# Variants of an antibody Fv against a DUF503 domain-containing protein

The starting design is an antibody Fv modelled with both chains against a DUF503 domain-containing protein from Actinomycetota.

Target sequence: MLTAELFFPENGSLKGKRMYLRRIRDQVTRHHGASFAEVGHQDLWQRSRVVLAVAASDLQVLEQAFDRLRAYLDSQEWVLTSCVTEVVDVDG

Starting design: VH: EVTLKESGPALVKPTQTLTLTCTFSGFSIPIELVSGGWIRQPPGKALEWLANIFPKDKKYYNPSLKNRLTISKDTSKNQVVLTMTNMDPVDTATYYCARTFLGAYDVWGQGTMVTVSS VL: DIQMTQSPSSLSASVGDRVTITCLASEDIGSNLAWYQQKPGKAPKLLIYAADYLESGVPSRFSGSGSGTDYTLTISSLQPEDFATYYCQQYDDLPRTFGGGTKVEIK

Predicted starting complex, target first:
């Protein structure tokens, strides 16, 4: 699970933020097999907290997927202000 | 209202380095947070992407020109600067700067024609 | 790299005609597509972003559609001021890439 804080410096509306979030959702779903949800700052025009979830049986595959997701989020016109990954082992 | 204006030489000799500046006006945020890029168009030909610069000084270049291009921000002058080394007559084009918003280039400069000849 | 193939390369039409321009991406770009209009000697002007969202100040006769790899710009009733070259551009991935352009000529 990857949790990201995003800042949209030039955005002036919730409509604009929804368009950014739709772009992120579509991109991560298509290219990374990730599930997407906004989990914080829903009422703010310029901020969003999002969660990207990926499942794999191999830790190295998960880490590579997180690296690609971070690289995508960090290469756009918004600011990635924080990015935290968490691995949950369901079979222990 | 955001406006952009390119400036630089109209004529460059082969092998010289081209320096173009794009001055941003009318925006309400620090230029460090503004996203933009450079696009060129040879006479009568299609648009060609050159480079983008994003917040936190993230820089991306057309792979076919990567070793020749540098994009940067001059925060004291509200400018985005493009340099292109080893100019050749095939690089003759109109050079545009543009701002990125919602993914697209929503504001363009008027363009500056650069001719490369001896 | 994502290739953008634009067709036709040129067309001629009469004032009042419905004009359709297509753009094919080499892979799914998730509607991360813009359309630009460029008149001779002028900078490109953004018409449409996100495949079907009209930029502010653009006449409603312009519309965009499509998804995945196939995208269309439509001018519902061609006007004399629409004589221009039109470009599609993907912004799904880097490098950003443009179509080859479609020149629209008025008969």
């Amino acid at each position: 699970m990857l949790t990201a804080e995003l800042f949209f410096p030039e955005n002036g509306s919730l409509k604009g933020k929804r368009m950014y979030l739709r772009r992120i959702r579509d991109q991560v779903t298509r290219h990374h097999g990730a599930s997407f949800a906004e989990v914080g700052h829903q009422d703010l025009w310029q901020r969003s907290r999002v969660v990207l979830a990926v499942a794999a049986s191999d830790l190295q595959v998960l880490e590579q997927a997180f690296d690609r997701l971070r690289a995508y989020l960090d290469s756009q016109e918004w600011v990635l202000t924080s990015c935290v990954t968490e691995v949950v082992d369901v079979d222990g | 209202e955001v406006t952009l204006k390119e400036s630089g030489p109209a004529l460059v000799k082969p092998t010289q380095t081209l320096t173009l500046t794009c001055t941003f006006s009318g925006f309400s945020i620090p230029i460090e947070l503004v996203s933009g890029g450079w696009i060129r168009q040879p006479p009568g030909k299609a648009l060609e992407w050159l480079a983008n610069i994003f917040p936190k000084d993230k820089k991306y270049y057309n792979p076919s020109l990567k070793n020749r291009l540098t994009i940067s921000k001059d925060t004291s002058k509200n400018q985005v600067v493009l340099t292109m080394t080893n100019m050749d007559p095939v690089d003759t084009a109109t050079y545009y700067c543009a701002r990125t918003f919602l993914g697209a280039y929503d504001v363009w400069g008027q363009g500056t024609m650069v001719t490369v000849s001896s | 790299d994502i290739q953008m193939t634009q067709s036709p390369s040129s067309l001629s039409a009469s004032v009042g005609d419905r004009v359709t321009i297509t753009c094919l991406a080499s892979e799914d770009i998730g509607s991360n597509l813009a359309w630009y209009q460029q008149k001779p000697g002028k900078a490109p002007k953004l018409l449409i972003y996100a495949a079907d969202y009209l930029e502010s100040g653009v006449p409603s006769r312009f519309s965009g559609s499509g998804s995945g790899t196939d995208y269309t710009l439509t001018i519902s009733s061609l006007q004399p001021e629409d004589f221009a070259t039109y470009y599609c551009q993907q912004y799904d991935d880097l490098p950003r890439t443009f179509g080859g352009g479609t020149k629209v000529e008025i008969k």

Residues are numbered sequentially along each chain. The heavy chain covers the target's Pro9–Asn11 and Ser75–Glu77 loops, forms salt bridges to Glu10 and Asp74, and reaches Gly16 and Tyr20. The light chain lies along a helical, largely basic target surface that includes Lys15, Met19, Arg23 and Arg30. Every structure, gain, loss and neutral effect reported here is a computational estimate, not a measurement. Each mutant is made from and compared with the working design, initially the starting design.

1. Heavy-chain F54R replaces a CDR-H2 phenylalanine that rests against target Ser75, Gln76 and Glu77. Predicted binding is much weaker, and Phe54 stays. The arginine touches Gln76 and hydrogen-bonds to the Ser75 backbone but loses Glu77. A flat ring probably covers this loop better than a flexible, charged side chain.

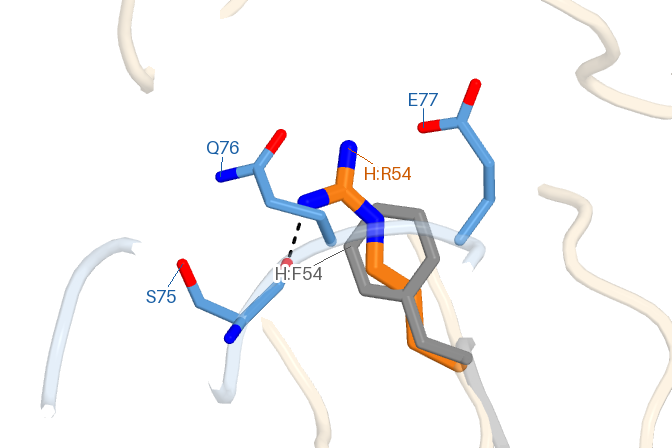
Heavy-chain F54R is shown with the old side chain in gray, the new one in orange, and target Ser75, Gln76 and Glu77 in blue. Dashes in these pictures mark polar contacts in a single prediction; some don't hold up in repeat predictions, and the text doesn't count them.

2. Light-chain N32L changes a CDR-L1 asparagine lying against target Arg23. Computed binding is essentially unchanged, and the mutant is set aside. Leucine meets the same arginine, suggesting that this contact does not require a polar amide.

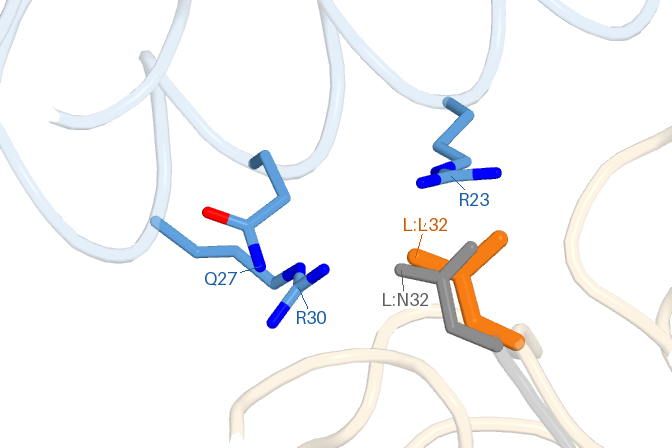
Light-chain N32L is shown with target Arg23, Gln27 and Arg30.

3. In I29V/Y53E, heavy-chain Ile29 (CDR-H1) initially touches target Pro9 and Glu10, and light-chain Tyr53 (CDR-L2) touches target Lys15 and Met19. The pair gives a predicted gain and becomes the working design. Val29 keeps only Glu10, which heavy-chain Val34 now also contacts. Glu53 retains Met19 and forms a salt bridge with Lys15. That charge pairing is a plausible cause, although neither mutation is tested alone.

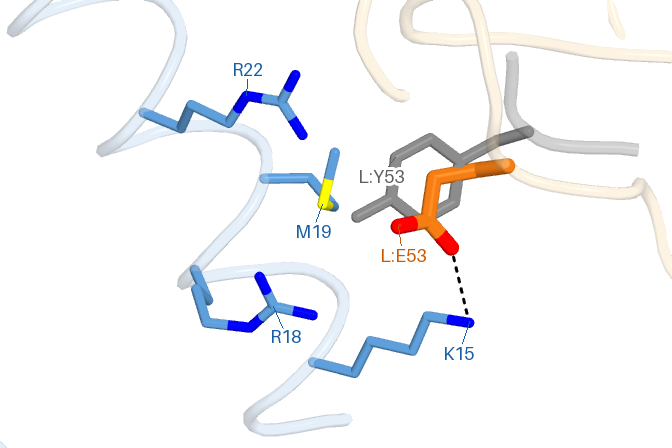
Light-chain Y53E is shown with target Lys15, Arg18, Met19 and Arg22.

4. Light-chain S31T adds a methyl group to a CDR-L1 serine that only grazes target Arg22. The predicted effect is neutral, so serine remains. Threonine brushes target Arg22 and Asp26, apparently too lightly for the extra bulk to matter.

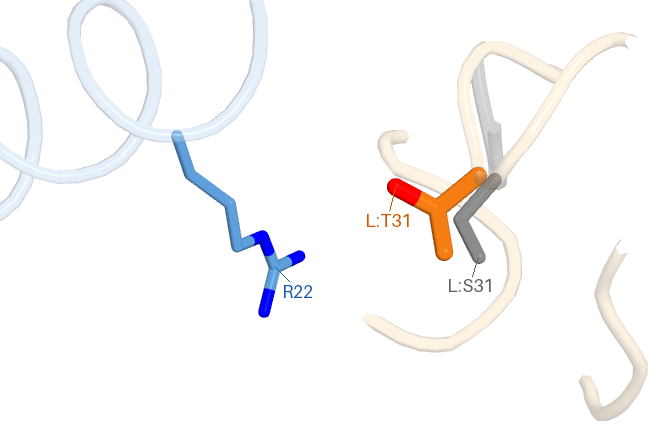
Light-chain S31T is shown beside target Arg22.

5. Heavy-chain R99Y replaces the CDR-H3 arginine that forms a salt bridge with target Glu10. Computed binding goes down sharply, and the mutation is dropped. The tyrosine cannot be placed reliably, so its contacts are unknown. Losing the positive partner for Glu10 is the likely cost.

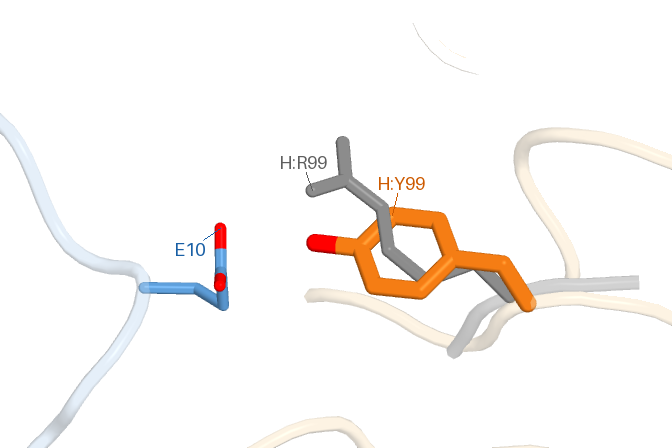
Heavy-chain R99Y is shown beside target Glu10.

6. Heavy-chain K58Y/G103R alters Lys58 (CDR-H2), which pairs with target Asp74, and Gly103 (CDR-H3), whose backbone hydrogen-bonds to target Glu77. The mutant is inferior by the score and is not kept. Tyr58 hydrogen-bonds to Asp74 and touches target Ser75, while heavy-chain Lys56 takes over the salt bridge. Arg103 keeps the backbone bond but sits against target Arg23, and heavy-chain Val34 and Tyr60 lose their contacts. Repulsion between the arginines may contribute, though the two mutations are not separated.

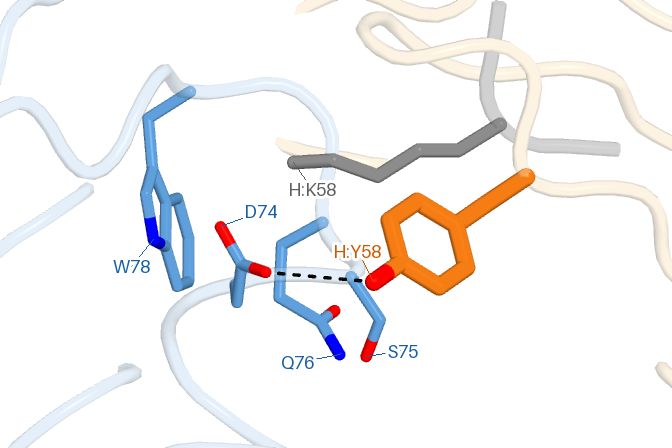
Heavy-chain K58Y is shown with target Asp74, Ser75, Gln76 and Trp78.

7. Heavy-chain T100I changes a CDR-H3 threonine that has only marginal contact with target Glu10 and Glu77 in the working design. Predicted binding is stronger, and the mutation is carried forward. Isoleucine settles against Glu77, and the backbone of heavy-chain Leu102 gains a hydrogen bond to that same residue. The larger nonpolar side chain probably fills space beside the glutamate and may steady CDR-H3.

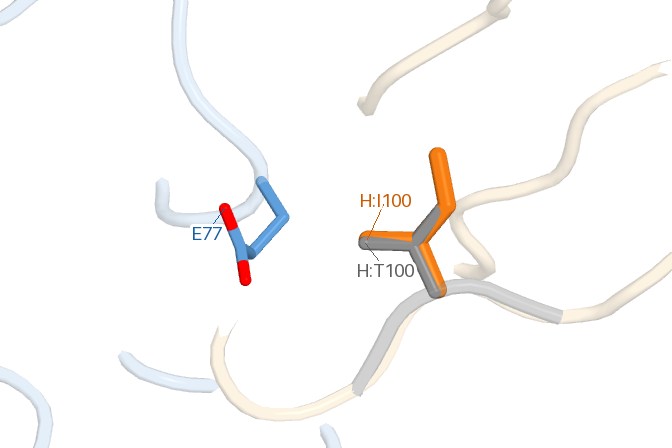
Heavy-chain T100I is shown beside target Glu77.

8. Heavy-chain K56R/Y60W enlarges two CDR-H2 residues, Lys56 on target Val79 and Tyr60 on target Ser75. Computed binding holds about level, and neither mutation is adopted. Both new side chains keep those contacts and add hydrogen bonds to the target backbone, Arg56 at Leu80 and Trp60 at Ser75. Heavy-chain Leu102 loses its bond to target Glu77, which may offset the additions.

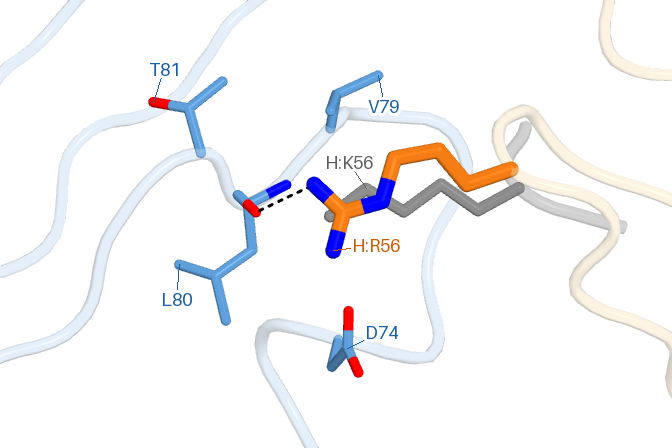
Heavy-chain K56R is shown with target Asp74, Val79, Leu80 and Thr81.

9. Y60S/N32L shortens heavy-chain Tyr60, which lies on target Ser75, and replaces light-chain Asn32, which lies on target Arg23. Computed binding goes up, and both mutations enter the working design. Ser60 has no persistent target contact. Leu32 spans target Arg23 and Gln27, and light-chain Asp92 gains a hydrogen bond to Gln27. A closer fit along the helix may explain the gain. However, N32L alone is neutral in the starting design, so Y60S or the intervening mutations may also matter.

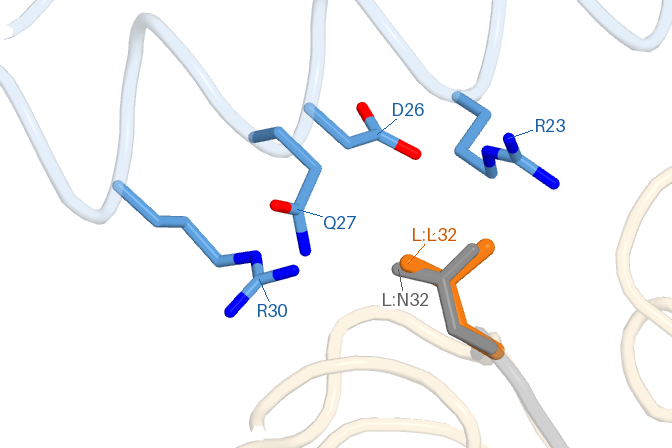
Light-chain N32L is shown with target Arg23, Asp26, Gln27 and Arg30.

10. S35Y/D28N changes heavy-chain Ser35 (CDR-H1), which skims target Glu10 and Glu77, and light-chain Asp28 (CDR-L1), whose backbone hydrogen-bonds to target Arg30. The result is a large predicted loss, and the pair is discarded. Tyr35 contacts Glu77 and hydrogen-bonds to target Tyr20, but heavy-chain Leu102 loses its bond to Glu77. Asn28 scarcely reaches Arg30. Crowding near Glu77, removal of a negative charge near Arg30, or both could be responsible.

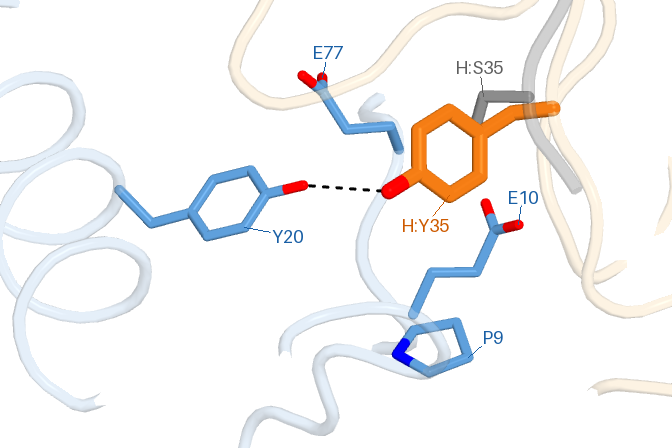
Heavy-chain S35Y is shown with target Pro9, Glu10, Tyr20 and Glu77.

11. Heavy-chain L33Y puts an aromatic ring in place of a CDR-H1 leucine touching target Pro9. The mutant is comparable by the score, and leucine is retained. Tyrosine reaches target Phe7 and Val79 as well as Pro9. The contacts do not explain why this wider coverage brings no gain.

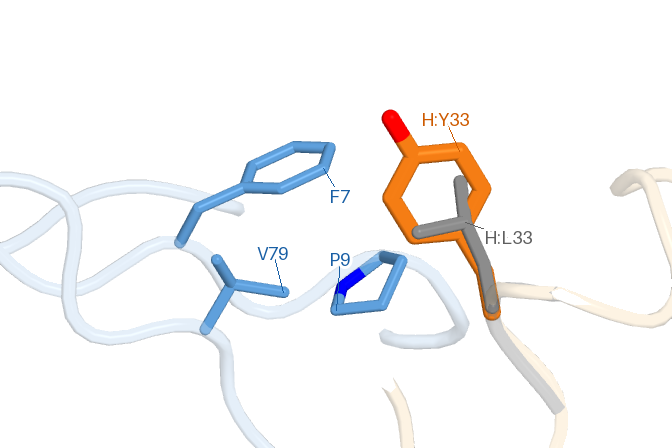
Heavy-chain L33Y is shown with target Phe7, Pro9 and Val79.

12. Light-chain Y49I/D52S replaces framework Tyr49, which leans on target Met19, and Asp52 (CDR-L2), which has no lasting target contact. Predicted binding stays about the same, leaving the working design as it is. Ile49 still meets Met19, and Ser52 remains uninvolved. Heavy-chain Leu102 also reaches Met19, while light-chain Asp28 loses its bond to target Arg30. The methionine appears to accept an aliphatic neighbour as well as an aromatic one.

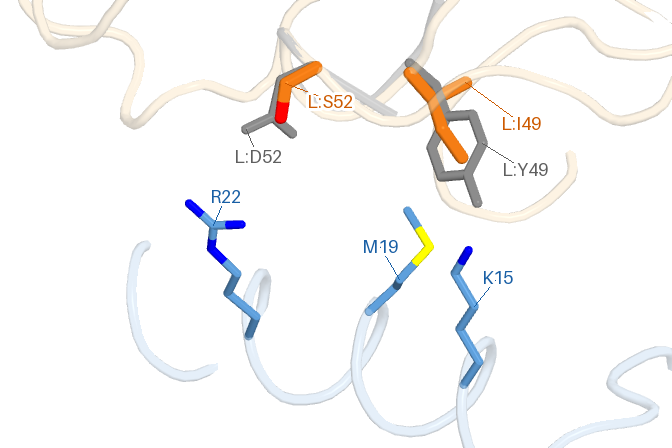
Light-chain Y49I/D52S is shown with target Lys15, Met19 and Arg22.

13. L33Y/Y91D changes heavy-chain Leu33, beside target Pro9, together with light-chain Tyr91 (CDR-L3), which rests on target Arg23. There is no clear predicted change, and neither mutation is kept. Tyr33 again adds target Phe7 and Val79, and Asp91 forms a salt bridge and a backbone hydrogen bond with Arg23. Other shifts may cancel any benefit: light-chain Arg96 now lies near the like-charged Arg23, heavy-chain Lys56 trades Val79 for target Asp74, and heavy-chain Leu102 loses its bond to target Tyr20.

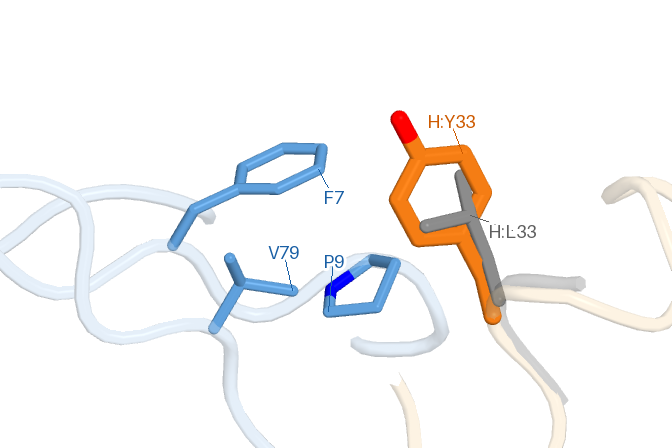
Heavy-chain L33Y is drawn alongside target Phe7, Pro9 and Val79.

14. Heavy-chain K58H removes the lysine that forms a salt bridge with target Asp74. Computed binding barely moves, and Lys58 stays. Histidine lies against target Ser75, while heavy-chain Lys56 pairs with Asp74 and probably compensates. The same handover occurs in mutant 6, suggesting that the loss there involves more than removal of the lysine.

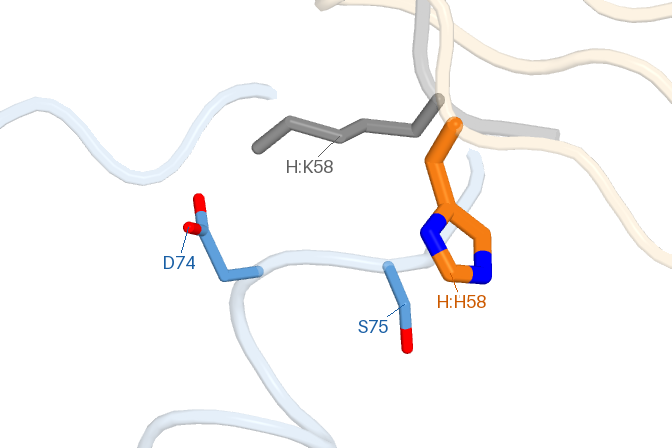
Heavy-chain K58H is shown with target Asp74 and Ser75.

15. Heavy-chain P55R/G103N replaces Pro55 (CDR-H2), seated against target Glu77 and Val79, and Gly103, whose backbone bonds to Glu77. Predicted binding is far weaker, and the mutant is rejected. Neither new residue has a dependable modelled position. Proline restricts the backbone and glycine permits unusual turns, so either replacement might distort a loop near Glu77.

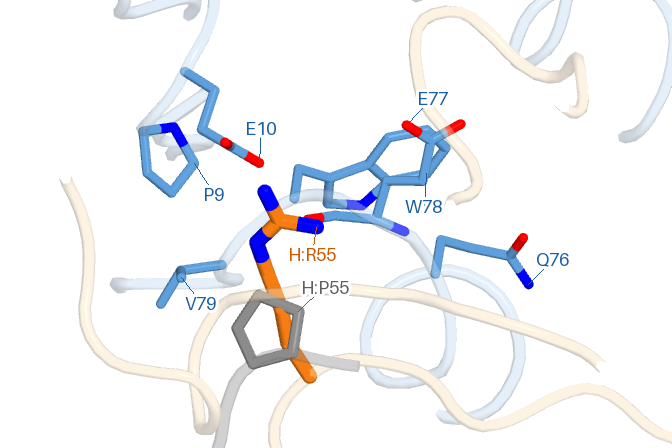
Heavy-chain P55R is shown with target Pro9, Glu10 and Gln76 through Val79.

The best design overall is mutant 9, which carries heavy-chain I29V/Y60S/T100I and light-chain N32L/Y53E. Its predicted binding is much stronger than that of the starting design, and its interface is modelled with confidence.

Final design: VH: EVTLKESGPALVKPTQTLTLTCTFSGFSVPIELVSGGWIRQPPGKALEWLANIFPKDKKSYNPSLKNRLTISKDTSKNQVVLTMTNMDPVDTATYYCARIFLGAYDVWGQGTMVTVSS VL: DIQMTQSPSSLSASVGDRVTITCLASEDIGSLLAWYQQKPGKAPKLLIYAADELESGVPSRFSGSGSGTDYTLTISSLQPEDFATYYCQQYDDLPRTFGGGTKVEIK

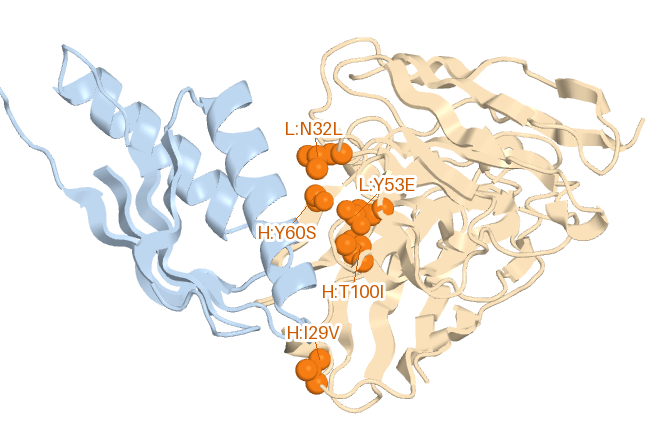
The final complex is shown with the target in pale blue, the binder in pale orange, and side chains that differ from the start as orange spheres.

The predictions favor a binder that surrounds target Glu77 with nonpolar side chains and backbone hydrogen bonds. Heavy-chain Phe54, Pro55 and Ile100 supply the packing, and Leu102 and Gly103 supply the bonds. Single mutations give the clearest support for an aromatic ring at heavy-chain 54, a branched hydrophobic residue at 100, and arginine at 99 opposite target Glu10.

Along the basic helical surface, the favored light chain places Glu53 by target Lys15, Asp28 and Asp92 by target Arg30, and Leu32 across target Arg23 and Gln27. Support for these choices comes from paired mutations or contacts alone. Heavy-chain positions 33, 56, 58 and 60 and light-chain positions 31, 49 and 91 tolerate some variation.

The predictions disfavor arginine at heavy-chain 54 and tyrosine at 99. With less certain attribution, they also disfavor larger residues at heavy-chain 35, 55 and 103, and loss of the acid at light-chain 28. Extra contacts alone do not ensure a predicted gain, particularly when existing backbone hydrogen bonds are lost in exchange.